User: Which surface of this bacterial NIL domain-containing protein does my 70-residue minibinder cover?

Target: MSATIRKLTMSFPQKLIREPILHNISMKFGVVFNISRANVNDEMGYLELSLEGTDEALDQAIKYLSERGVTITES

Starting binder: SVNEIIQAILELQEKLPKKGGSFSIEATLNPEDRGSFRIEIKHGNKPPVVLEADTAEEILEKLKKYIESL

In silico complex, binder last:
Amino acid sequence: MSATIRKLTMSFPQKLIREPILHNISMKFGVVFNISRANVNDEMGYLELSLEGTDEALDQAIKYLSERGVTITES
Amino acid sequence: SVNEIIQAILELQEKLPKKGGSFSIEATLNPEDRGSFRIEIKHGNKPPVVLEADTAEEILEKLKKYIESL
Repeated sequence: MSATIRKLTMSFPQKLIREPILHNISMKFGVVFNISRANVNDEMGYLELSLEGTDEALDQAIKYLSERGVTITES
Repeated sequence: SVNEIIQAILELQEKLPKKGGSFSIEATLNPEDRGSFRIEIKHGNKPPVVLEADTAEEILEKLKKYIESL
């Protein structure tokens, strides 16, 4: 099993901005994240980031984020 | 660190709505792509404010000074 890096964009409603969702996926699935861009306005938050981990861990992390209401686009 | 910059952005996004008007904060936090850190702040009808720096510590200091001036 080798690690891969996926580049993602995440958008989410304002209420999720203060939740530790990235910390949670790191702790739960053992993925490493690195944020490269952040946009925050009145209505929503938007992040560009990379996630590093096994494909299985990344699939689980992305599913978790989707279930919490995060819209994810892979690049 | 980038984590400290994100925390300062969260503090800013809490303070700007209290001053009235709409806001937007855009941060570029990967100097490998641009050679520098950049934060653009738009608030109401005011001209955008752009903060730039070569290091995470320097951009954090500039961001904190902006927050202090509000």

Reply: It covers an exposed strand edge and nearby helical residues. The binder's first strand and the following loop form backbone hydrogen bonds with target Ser36, Ala38 and Val40, while its first helix reaches target Ile35, Gln14 and Arg18. All structures and binding changes here are predictions, not measurements.

User: What does glutamine in place of binder Glu26 do?

Reply: Glu26, on the first strand, forms a salt bridge with target Arg37 and rests against Asn39. Predicted affinity is about unchanged. Glutamine keeps only the Asn39 contact, suggesting that glutamate's bridge adds little. The starting design remains the parent, the best so far, on which each round builds.

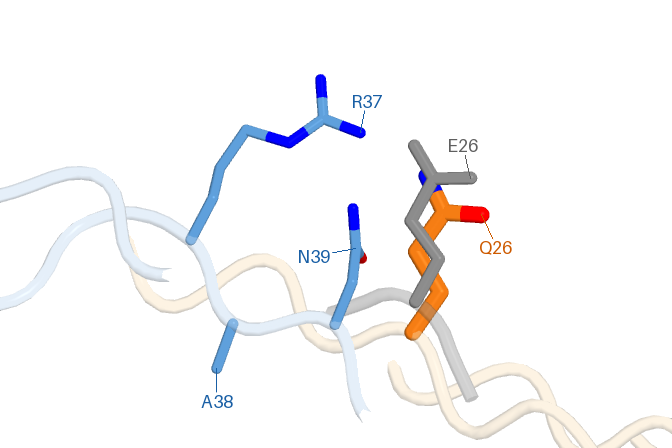
Glutamine in place of Glu26, with the old side chain gray, the new one orange, and target Arg37, Ala38 and Asn39 blue. In every panel, a dashed line is a polar contact in that particular model; the discussion ignores those that don't recur across predictions.

User: And aspartate in place of that same Glu26?

Reply: Predicted affinity increases, and this becomes the parent. Aspartate also contacts target Arg37 and Asn39, so new partners do not explain the gain. Its shorter side chain may form the salt bridge with less loss of freedom.

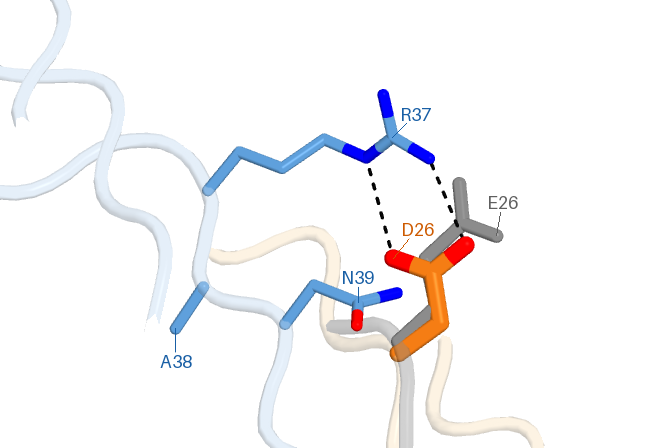
Aspartate in place of Glu26, beside target Arg37, Ala38 and Asn39.

User: What about glutamate in place of Asn3?

Reply: Asn3, early in the binder's first helix, only grazes target Phe33. Expected affinity holds level, and the parent stays. Glutamate finds no lasting partner, which probably explains the indifference.

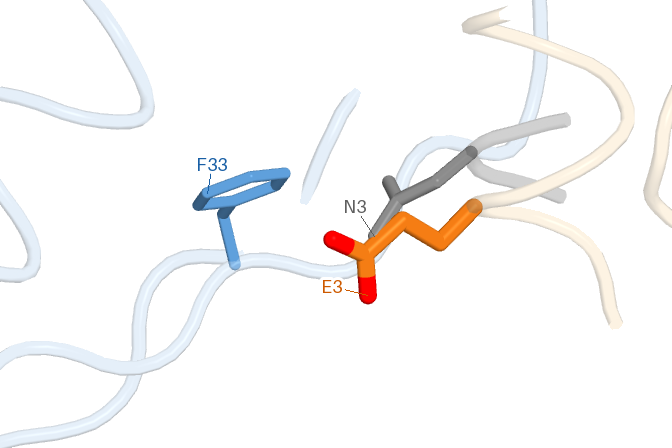
Glutamate in place of Asn3, near target Phe33.

User: Leucine in place of Phe23, with histidine in place of Ile25?

Reply: Both sit on the first strand. Phe23 lies against target Val40, Asn41 and Asp42, its backbone hydrogen-bonding to Asp42, while Ile25 pairs backbones with Val40. Predicted affinity decreases sharply, and the pair is dropped. No reliable binding arrangement emerges. Losing the phenyl ring or adding a polar neighbour could unsettle the strand.

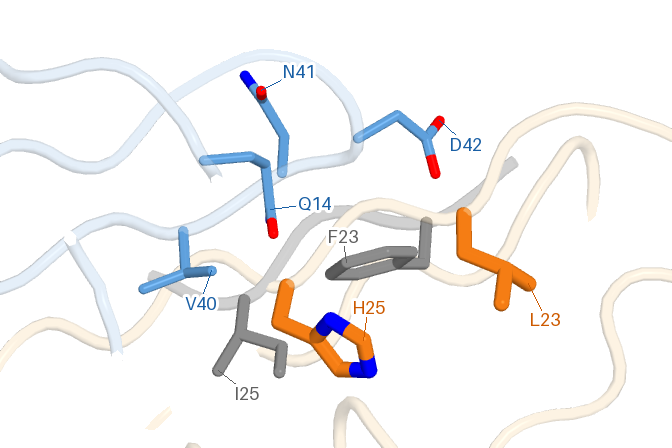
Leucine in place of Phe23 and histidine in place of Ile25, overlaid on the parent's pose with target Gln14, Val40, Asn41 and Asp42.

User: Alanine in place of Leu10, with proline in place of Asp26?

Reply: Leu10, in the first helix, brushes target Ile17; Asp26 contacts target Arg37 and Asn39. The pair is predicted to diminish binding greatly, so the parent stands. The binder's placement becomes uncertain. Proline lacks a backbone NH and often distorts strands, though its effect is not isolated here.

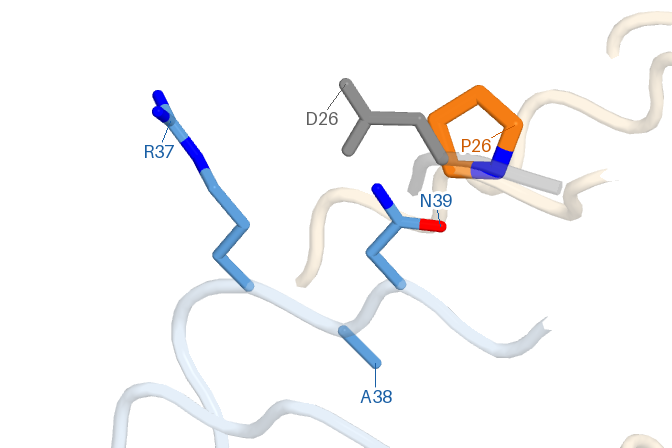
Proline in place of Asp26, with target Arg37, Ala38 and Asn39.

User: Leucine in place of Asp26, plus tryptophan in place of Ala27?

Reply: Asp26 bridges to target Arg37, and its strand neighbour Ala27 pairs backbones with target Ala38. These edits are expected to reduce affinity severely and are discarded. There is no dependable structure to inspect, but lost charge pairing or crowding by tryptophan could be responsible.

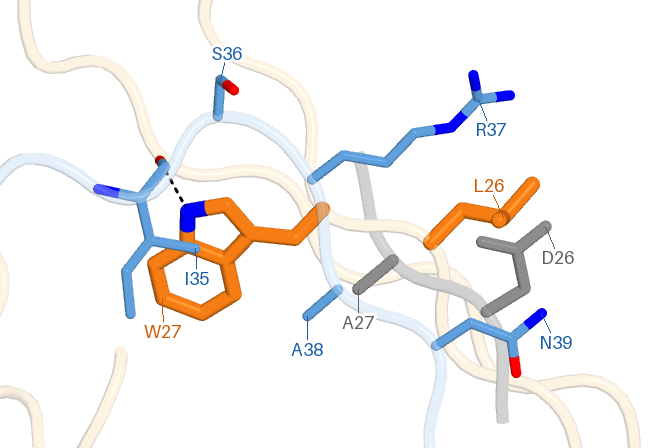
Leucine in place of Asp26 and tryptophan in place of Ala27, along target Ile35 through Asn39.

User: Tyrosine in place of Asp26, with arginine in place of Leu29?

Reply: Asp26 meets target Arg37 and Asn39; Leu29, in the loop, touches target Ser36 and bonds to its backbone. Predicted affinity decreases steeply, and neither edit is kept. The complex is left poorly defined. Removing a negative charge and adding a positive one near target Arg37 may be unfavorable.

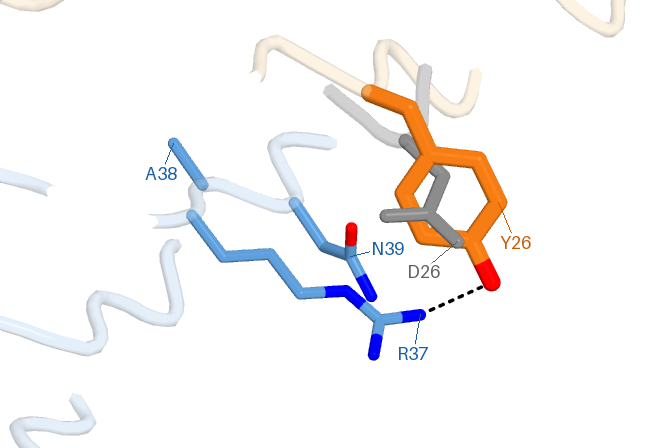
Tyrosine in place of Asp26, facing target Arg37, Ala38 and Asn39.

User: How does phenylalanine in place of Glu14 fare?

Reply: In this parent, Glu14 on the first helix only skims target Arg18. The edit is predicted to diminish binding and is set aside. The ring does settle against Arg18, but an acid may better suit that positive neighbour.

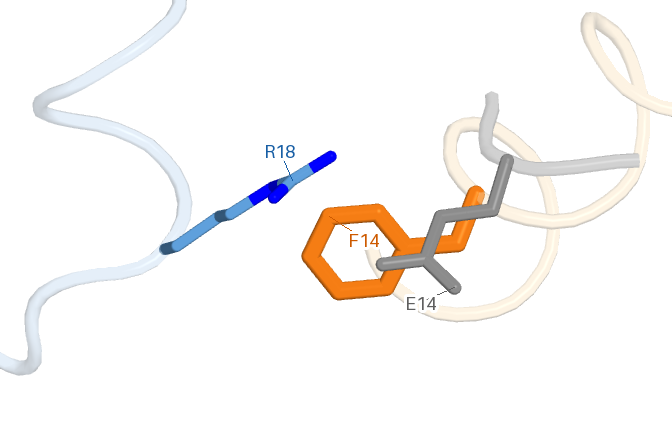
Phenylalanine in place of Glu14, beside target Arg18.

User: And valine in place of Phe23?

Reply: Phe23 spans target Val40, Asn41 and Asp42. Predicted affinity decreases, so phenylalanine stays. Valine hydrogen-bonds to Asp42 through its backbone but loses the ring's packing. Gains elsewhere, including binder Leu10 against target Ile17, apparently cannot compensate.

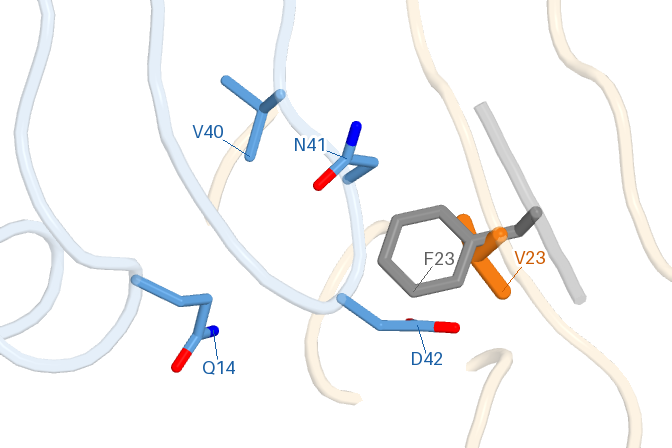
Valine in place of Phe23, with target Gln14, Val40, Asn41 and Asp42.

User: What of a round with tryptophan in place of Ile6 and aspartate in place of Asn30?

Reply: Ile6, on the first helix, touches target Ile35. Asn30, in the loop, touches target Ser36 and bonds to its backbone. Together the edits are predicted to boost binding, and both enter the parent. Trp6 reaches target Ile35, Ala38, Val40 and Leu47, while Asp30 touches Ser36 without the backbone bond. Binder Asn3 also gains packing with target Phe33, and Asp26 a hydrogen bond to target Asn39. Fuller coverage of a hydrophobic patch is a plausible reason, though neither edit is tested alone.

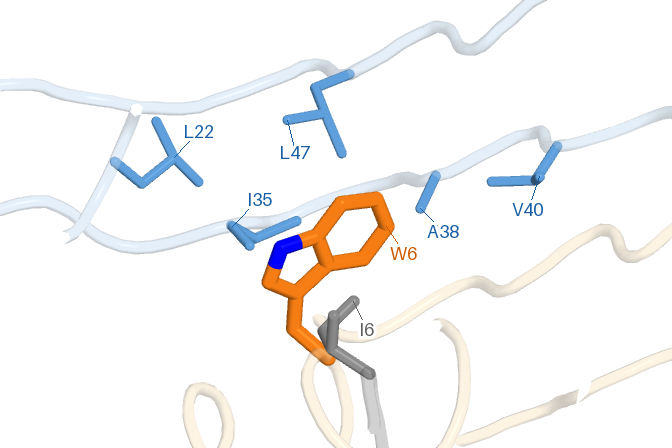
Tryptophan in place of Ile6, among target Leu22, Ile35, Ala38, Val40 and Leu47.

User: Serine in place of Val2, with asparagine in place of Ser24?

Reply: Val2, on the first helix, leans on target Ile35; Ser24, on the strand, scarcely reaches target Val40 and Asn41. The pair is expected to enhance affinity and is carried forward. Ser2 still touches Ile35 and hydrogen-bonds to its backbone and to target Asn34. Asn24 and the binder's Ile25 backbone bond to target Asn39, although binder Gln13 loses contact with target Ile17. Either edit may help by satisfying polar groups along the target strand.

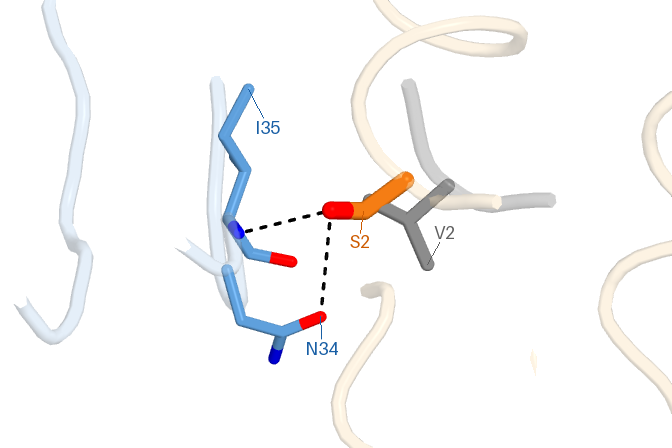
Serine in place of Val2, beside target Asn34 and Ile35.

User: Glutamate in place of Asn3, with leucine in place of Gln13?

Reply: On the first helix, Asn3 rests on target Phe33 and Gln13 hydrogen-bonds to target Gln14. Predicted affinity decreases, and the parent is retained. Glu3 keeps Phe33 and bonds to target His23, while Leu13 trades its hydrogen bond for contact with target Ile17 and Val40. That lost polar pairing may outweigh the added packing.

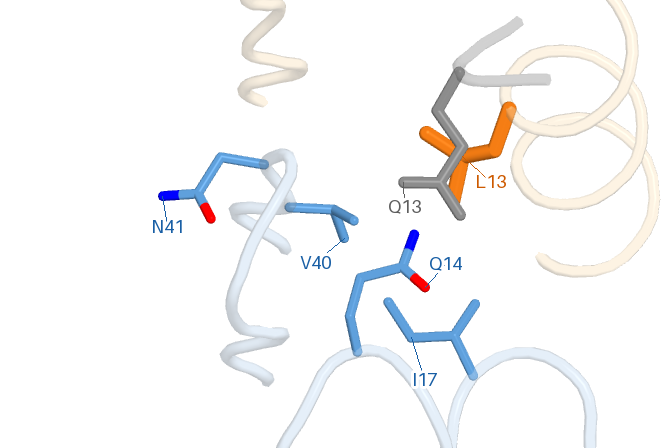
Leucine in place of Gln13, with target Gln14, Ile17, Val40 and Asn41.

User: What if this parent gets only glutamate in place of Asn3, next to target Phe33?

Reply: Predicted affinity hardly moves, so Asn3 stays. Glutamate preserves the Phe33 contact. This points to leucine at binder position 13 as the likely liability in the previous round.

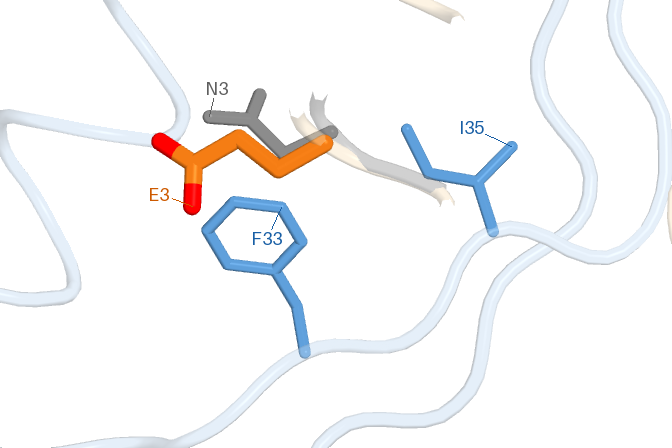
Glutamate in place of Asn3, near target Phe33 and Ile35.

User: Leucine in place of Gln13, with serine in place of Glu32?

Reply: Gln13 bonds to target Gln14, whereas Glu32, in a loop, has no stable target partner. The pair is expected to reduce affinity greatly and is dropped. Neither new residue holds a target contact, and binder Ile25 and Asp30 lose their respective links to target Asn39 and Ser36. Leucine is again suspect, but the contacts do not clearly explain the larger loss.

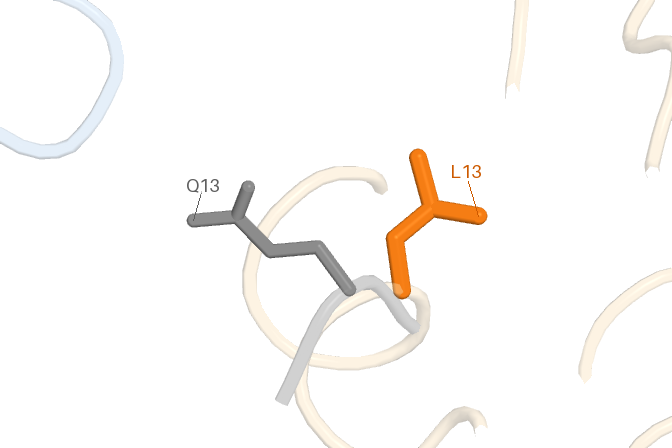
Leucine in place of Gln13, with the parent overlaid on the new pose and no target residue near enough to draw.

User: Lysine in place of Pro17, with asparagine in place of Thr28?

Reply: Pro17, in the loop before the first strand, makes no persistent target contact. Thr28, on that strand, lightly touches target Ser36 and Arg37. Predicted affinity decreases sharply, leaving the parent as it is. No trustworthy pose results. Proline's rigidity or threonine's preference for strands may support the binder's shape.

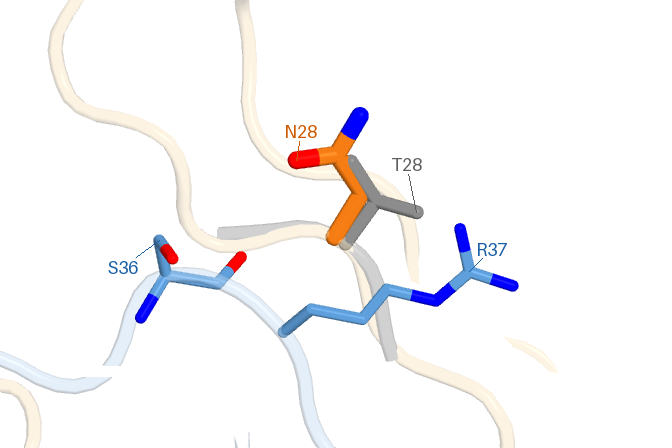
Asparagine in place of Thr28, beside target Ser36 and Arg37.

User: How about glutamate in place of Gln13?

Reply: Gln13 supplies the hydrogen bond to target Gln14. Expected affinity is much the same, and the edit is not adopted. Glutamate keeps that bond and touches target Val40, though other contacts lapse, including binder Glu14's salt bridge with target Arg18. Preserving the bond may be why it is tolerated better than leucine.

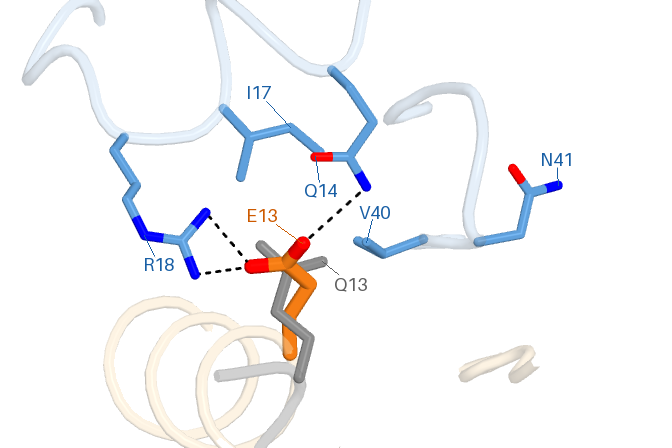
Glutamate in place of Gln13, with target Gln14, Ile17, Arg18, Val40 and Asn41.

User: And tyrosine in place of Phe23?

Reply: Phe23 covers target Val40, Asn41 and Asp42. Predicted binding is essentially unaltered, so the parent stands. Tyrosine keeps that packing and adds hydrogen bonds to target Gln14 and the Asn41 backbone, while binder Glu14 loses its salt bridge. Given valine's result, the ring seems to be what counts.

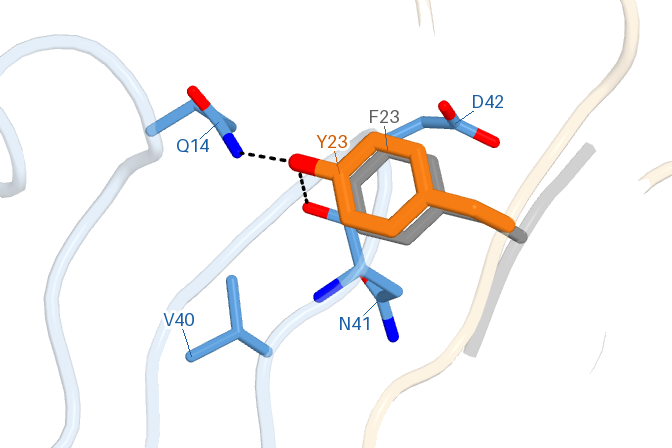
Tyrosine in place of Phe23, with target Gln14, Val40, Asn41 and Asp42.

User: Glutamate in place of Asn3, with lysine in place of Pro17?

Reply: Asn3 touches target Phe33, and Pro17 has no regular target partner. This round is predicted to diminish binding severely, and the edits are discarded. The binder cannot be placed reliably. Since Glu3 alone is tolerated, lysine is the likely cause, perhaps because proline braces the loop between helix and strand.

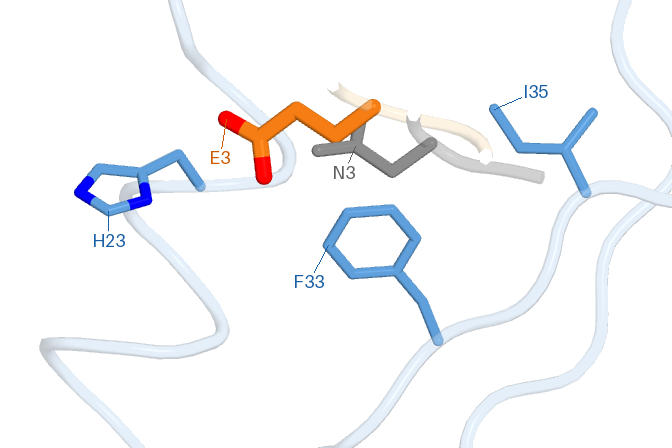
Glutamate in place of Asn3, near target His23, Phe33 and Ile35.

User: Which design is best overall, and what does this target want?

Reply: The best carries Ser2, Trp6, Asn24, Asp26 and Asp30, with predicted affinity far above the start and a confidently modelled interface.

Its sequence: SSNEIWQAILELQEKLPKKGGSFNIDATLDPEDRGSFRIEIKHGNKPPVVLEADTAEEILEKLKKYIESL

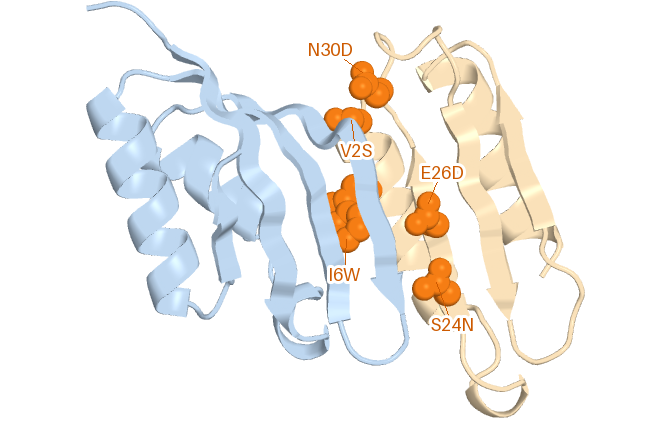
The whole final complex, target pale blue and binder pale orange, with side chains that differ from the start as orange spheres.

The predictions favor backbone pairing from binder Ile25, Ala27 and Leu29 to target Val40, Ala38 and Ser36. Along that strand, they favor an aromatic ring at position 23 and a short acid at 26, facing target Arg37. On the helix, they favor a hydrogen-bonding side chain at 13 for target Gln14, and glutamate over phenylalanine at 14 near target Arg18.

With support only from paired edits, they also favor a large aromatic at 6 over target Phe12, Ile35, Ala38, Val40 and Leu47, and small polar residues at 2 and 24 for target Asn34 and Asn39. Asp30's own contribution is unresolved, and position 3 accepts asparagine or glutamate.

The predictions argue against valine at 23, leucine at 13 and the paired edits that replace Asp26 or Ile25. They also favor keeping Pro17, which appears to matter even without a steady hold on the target.